# Refining a minibinder against a DUF465 protein

The target is the DUF465 domain-containing protein from Bergeyella porcorum.

Target sequence: MCDINTKFRLHQDKINTLRAHYPRFERIYTEYEMMEQQFSLLENSDETLALPDDFINAIALQISYLEDEIEDWLLEERD

Starting binder: SKVDAIAEAHKIRASTIKEIIEKNGFSEESKKIVREAIEEAIEGKEKALEAHKQGAPAVDVILDIIGASKNLLKVFVEAIKAQ

Every structure and outcome here is computed, and no binding has been measured.

## The binder's third helix

Q: How does L63I+I66L+L73M+F76L compare with the starting binder?

A: It scores far below, so the start remains the incumbent. Originally, binder Leu63 meets target Arg27 and Ile28, Ile66 meets Met35, Gln62 and Leu66, Leu73 meets Gln38, and Phe76 meets Leu42, Leu51 and Phe55. The candidate cannot be placed reliably on the target. All the replacements are hydrophobic, which suggests that shape matters, but no single swap can be blamed.

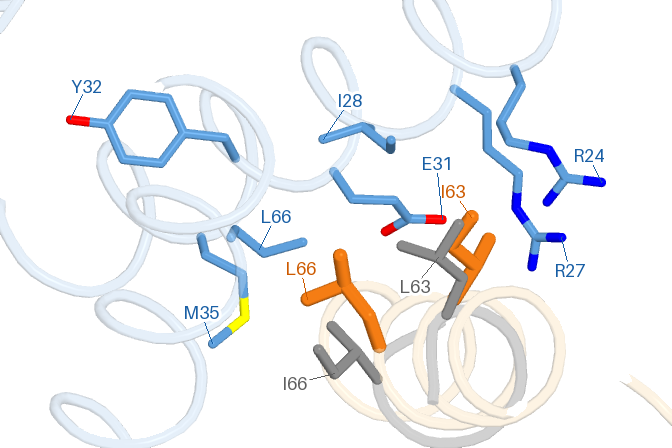
L63I and I66L, overlaid on the earlier design's pose near target Arg27, Ile28 and Met35, with old side chains gray, new ones orange and target residues blue. These views use one predicted model apiece and draw its polar contacts as dashes; the description keeps to bonds found in a majority of the models.

Q: What does K74P+I80M do?

A: The modelled interface improves, making this the incumbent. Binder Pro74 rests on target Gln38, which lysine only grazed, and residue 80 shifts from target Leu49 to Glu47. The binder loses Ile20's contact with target Leu49 and Lys70's salt bridge to target Glu31. Proline usually strains a helix, and these contacts do not readily explain the gain.

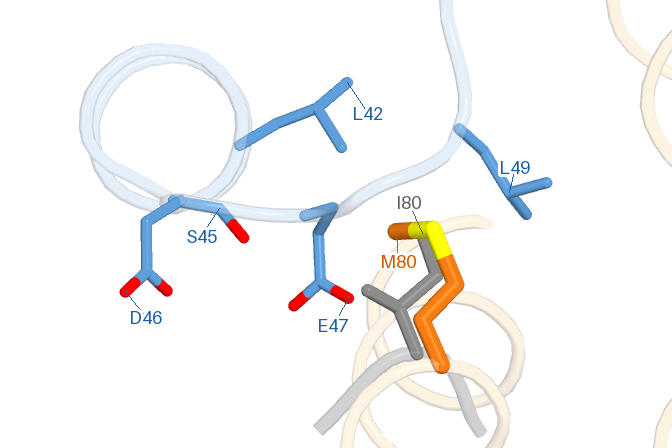
I80M beside target Leu42, Glu47 and Leu49.

## Around target Phe55 and Gln38

Q: What happens with R13I in the binder's first helix?

A: The candidate is predicted to bind more tightly, and the swap is kept. Arginine lay against target Phe55 and Ile59 and hydrogen-bonded to Gln62. Isoleucine gives up that bond, keeps the packing and adds Ala58, so this nonpolar patch probably prefers an uncharged, greasy partner. Binder Ser69 now bonds to target Gln62 and touches Met35, while binder Ile66 reaches target Tyr65.

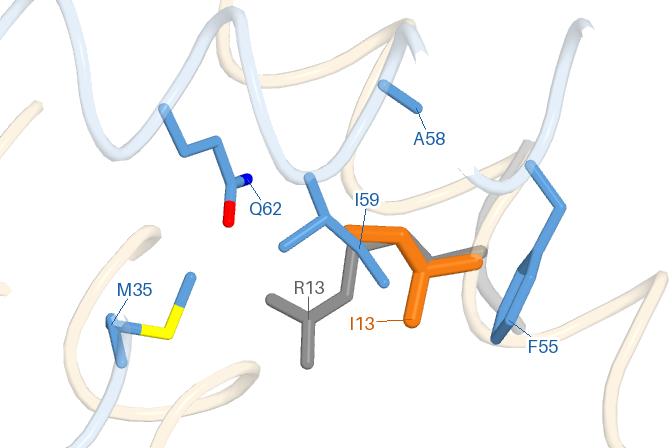
R13I among target Phe55, Ala58, Ile59 and Gln62.

Q: What is the effect of P74E?

A: It is predicted to be neutral, and Pro74 stays. Either side chain lies against target Gln38, suggesting that the ring is dispensable. Binder Leu73 gains target Phe55, while binder Ser69 and Phe76 lose target Met35 and Leu51, respectively.

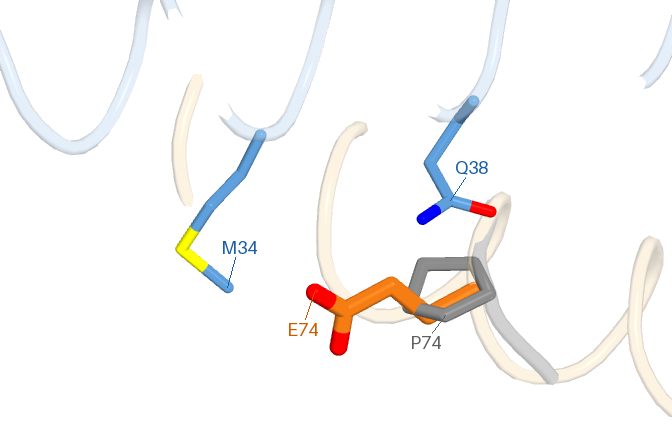
P74E near target Met34 and Gln38.

Q: How does A9L+I66A+S69F+L73E fare?

A: The modelled interface deteriorates sharply, and the candidate is dropped. Binder Leu9 trades target Gln62 for Leu61 and Tyr65. Ala66 loses isoleucine's broad packing, and Phe69 forfeits serine's hydrogen bond without finding a steady partner. Glu73 keeps only target Ile59, losing Met35 and Gln38. Lost packing and a charge in greasy surroundings are plausible causes, though neither is isolated.

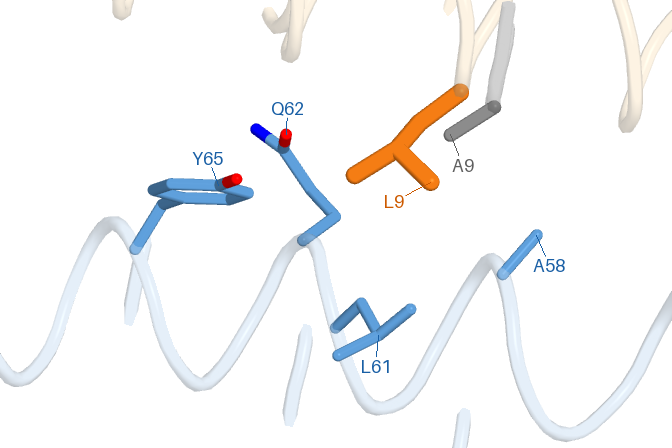
A9L beside target Ala58, Leu61, Gln62 and Tyr65.

Q: And P74E+M80I?

A: It scores level with the incumbent and is set aside. Binder Glu74 again meets target Gln38. Ile80 settles on target Leu49, where the incumbent's methionine only brushes Leu42, Ser45 and Leu49, but the added contact brings no evident benefit.

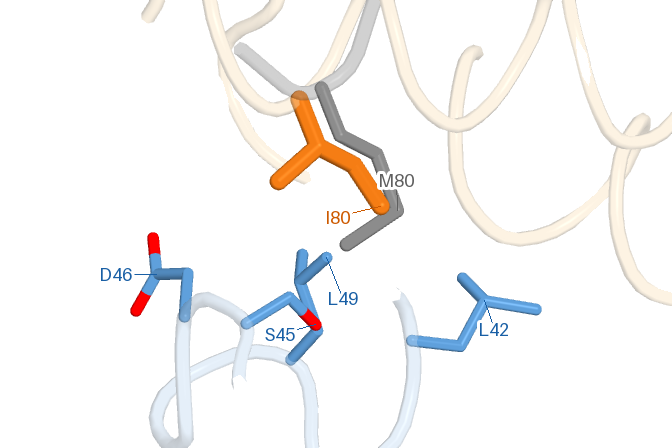
M80I near target Leu42, Ser45 and Leu49.

## Charged and polar positions

Q: What follows from K70I?

A: The modelled interface holds steady, and Lys70 remains. Isoleucine covers the same target residues, Glu31, Met34 and Met35. Lysine has already lost its salt bridge here, so its carbon chain may be what counts.

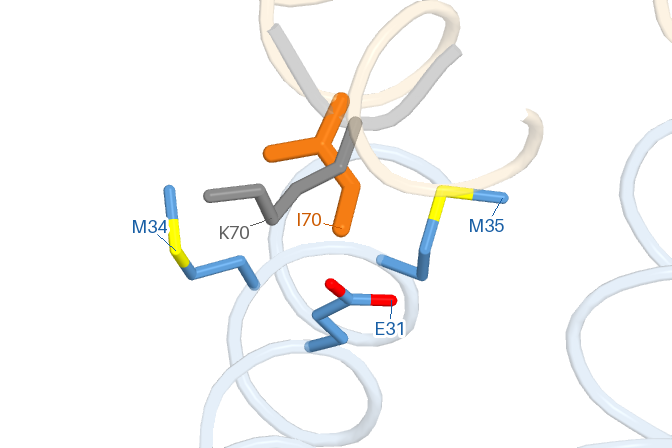
K70I against target Glu31, Met34 and Met35.

Q: Where does D64L leave the design?

A: About where it was, so the swap is not adopted. Binder Asp64 forms a salt bridge with target Arg27, whereas leucine finds no lasting contact. Binder Leu63's backbone bond to Arg27 also goes. These links seem to contribute little, perhaps because water competes for them.

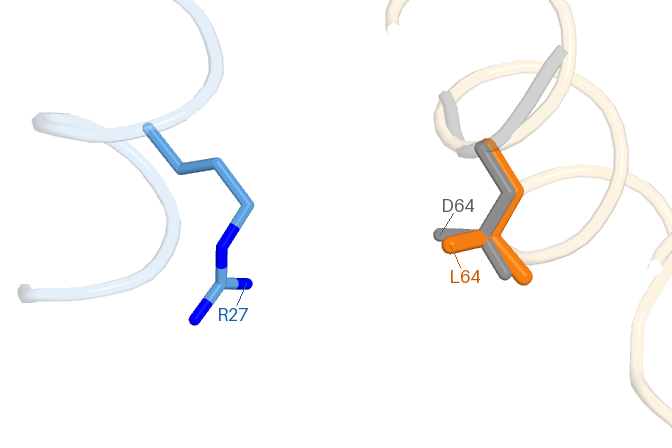
D64L opposite target Arg27.

Q: How does T16S+P74E compare?

A: The pair is predicted to be neutral and is not kept. Lacking threonine's methyl group, binder Ser16 loses target Pro52 but retains Phe55. Glu74 stays on target Gln38, and binder Met80 picks up target Leu42.

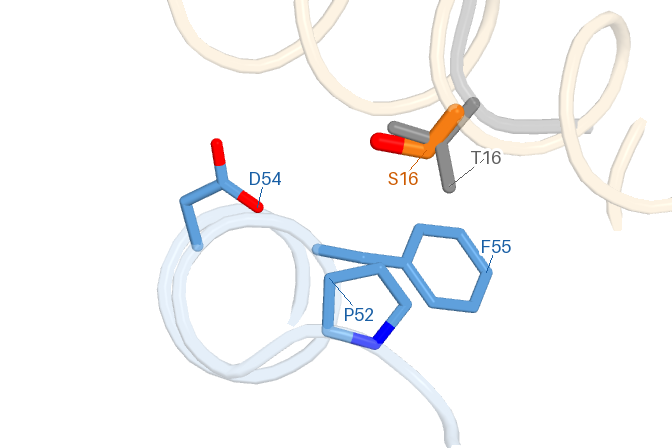
T16S beside target Pro52, Asp54 and Phe55.

Q: What about A5Q+T16S+K70I+P74E?

A: This candidate scores above the incumbent and replaces it. Binder Gln5, like alanine, only skims target Leu61. Ser16 again loses target Pro52, while positions 70 and 74 keep their partners. Binder Ile20, Leu73 and Met80 gain target Pro52, Phe55 and Leu42, respectively. K70I and T16S+P74E were each neutral, and A5Q is untested alone, so the credit belongs to the combination.

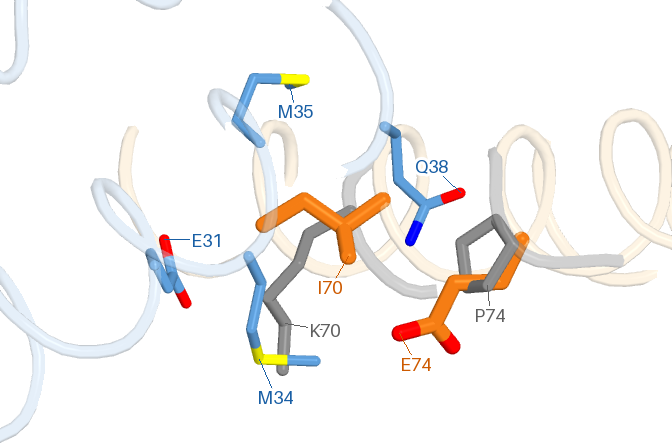
K70I and P74E along target Glu31, Met34, Met35 and Gln38.

## The binder's first helix and its neighbours

Q: What does I6L change?

A: Predicted binding is about the same, and Ile6 stays. Both isomers nestle against target Gln62 and Tyr65 and keep a backbone hydrogen bond to Gln62, so the branch point seems unimportant here.

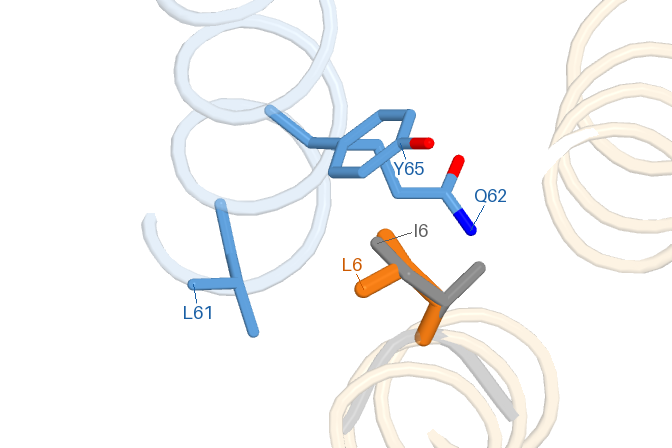
I6L near target Leu61, Gln62 and Tyr65.

Q: How does E8Q+S16T+E19D+M80I perform?

A: It ties with the incumbent, which stands. Binder positions 8 and 19 have no stable target contact before or after. Thr16 recovers target Pro52 as binder Ile20 releases it, and Ile80 keeps target Leu49 but loses Leu42.

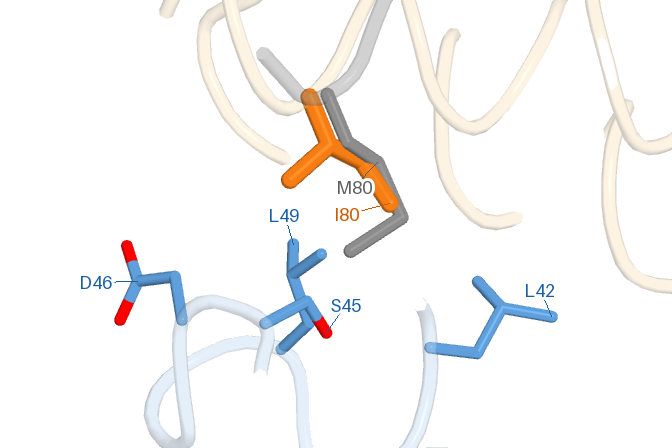
M80I beside target Leu42, Ser45 and Leu49.

Q: What comes of I13V?

A: The swap is predicted to be neutral, and isoleucine is retained. The shorter valine holds target Phe55 but no longer reaches Ala58 or Ile59. A branched, nonpolar side chain on Phe55 may be enough.

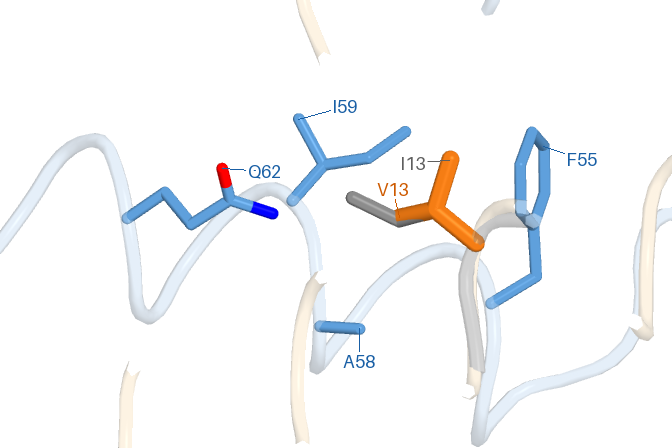
I13V facing target Phe55, Ala58 and Ile59.

Q: And H10F+I13R?

A: It is predicted to bind more weakly and is discarded. Binder Phe10, like histidine, hardly meets target Gln62. Arg13 regains its hydrogen bond to Gln62 and adds target Met35, but loses Ala58. The result fits the earlier gain from R13I, pointing to a cost for charge on this patch, although H10F may contribute.

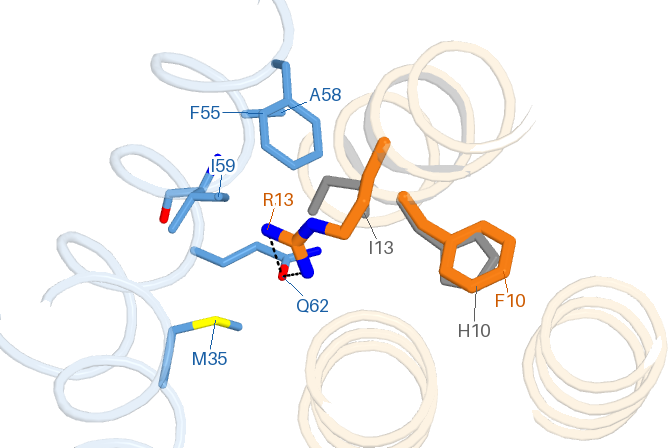
I13R and H10F near target Met35, Phe55, Ile59 and Gln62.

## Around target Leu42 and Leu49

Q: What is the outcome of S16R+F76L?

A: The modelled interface is no better or worse, so neither swap is kept. Binder Arg16 keeps target Phe55, adds Pro52 and forms a salt bridge with Asp54. The smaller Leu76 holds target Leu42 but loses Phe55. A gain may offset a loss, or both may be minor.

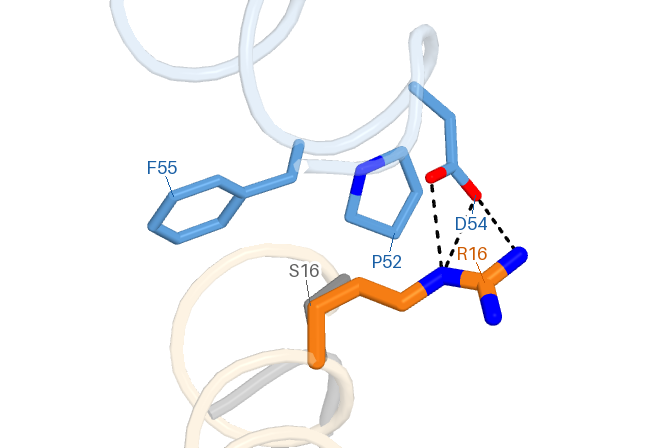
S16R beside target Pro52, Asp54 and Phe55.

Q: What does K81Q do?

A: It scores on a par with the incumbent, and Lys81 remains. Either residue only grazes target Leu41, so the charge probably has little role in the interface.

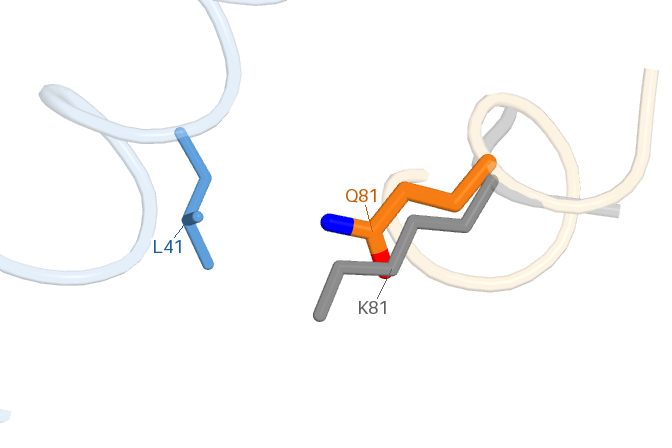
K81Q near target Leu41.

Q: How does I13M+N24I+I66S+E74W turn out?

A: The set is predicted to be deleterious and is rejected. Binder Met13 loses target Ala58, and Trp74 simply stays on target Gln38. Ile24 leaves target Leu49, as do binder Ile20 and Phe26. Ser66 exchanges packing on target Glu31, Gln62 and Leu66 for a hydrogen bond to Glu31. Thinner packing is a likely cause, despite a new bond from binder Gln5 to target Tyr65, but the swaps cannot be separated.

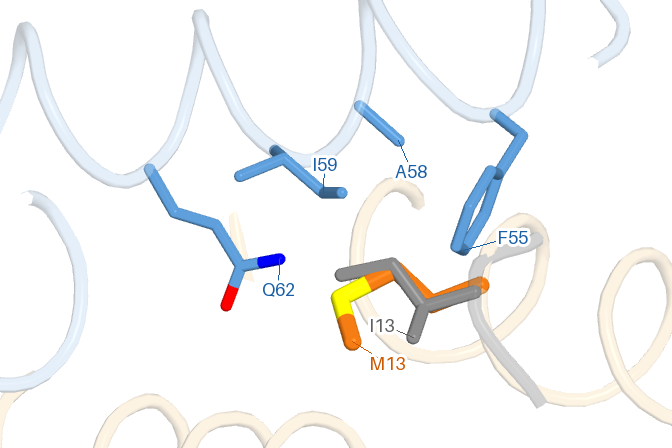
I13M among target Phe55, Ala58 and Ile59.

Q: What happens with A14V+M80I?

A: Predicted binding barely moves, and the incumbent stays. Binder position 14 makes no consistent target contact as either residue. Ile80 again keeps target Leu49 and loses Leu42, suggesting tolerance at this end of the helix.

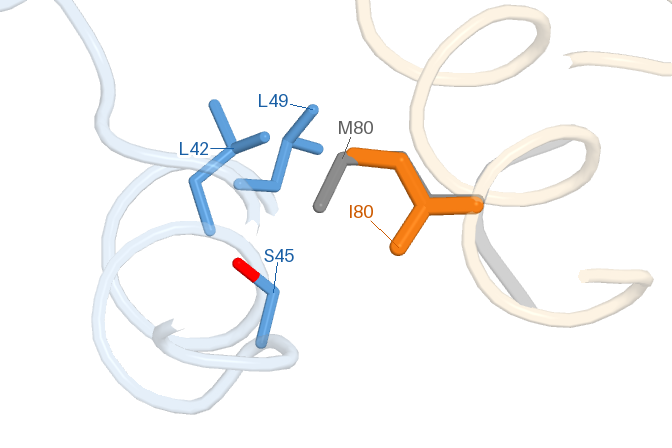
M80I alongside target Leu42, Ser45 and Leu49.

## What this target wants from a binder

The best design carries A5Q+R13I+T16S+K70I+K74E+I80M and scores far above the start, with a confidently predicted interface.

Final binder: SKVDQIAEAHKIIASSIKEIIEKNGFSEESKKIVREAIEEAIEGKEKALEAHKQGAPAVDVILDIIGASINLLEVFVEAMKAQ

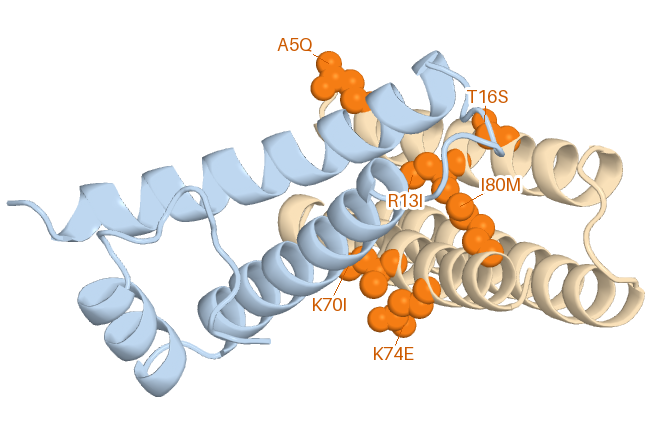
The final complex, with the target pale blue, the binder pale orange and side chains that differ from the start as orange spheres.

The predictions favor nonpolar packing from the binder's first and third helices. The clearest preference is at binder position 13, where isoleucine or valine suits target Phe55 and arginine is best avoided. Binder Ile17, Leu73 and Phe76 also meet Phe55, while Val77 and Met80 cover target Leu42. Position 6 takes isoleucine or leucine against target Tyr65.

They also favor keeping binder Ile66 and Leu73, along with a small Ala9 and the hydrogen-bonding Ser69. Every candidate that alters these scores below its incumbent, though always with other swaps present. Shrinking Ile66 or putting a charge at 73 therefore looks risky.

Binder positions 16, 70, 74, 80 and 81 appear more forgiving. Salt bridges seem secondary: removing the one to target Arg27 makes little predicted difference, as does the candidate that adds one to target Asp54.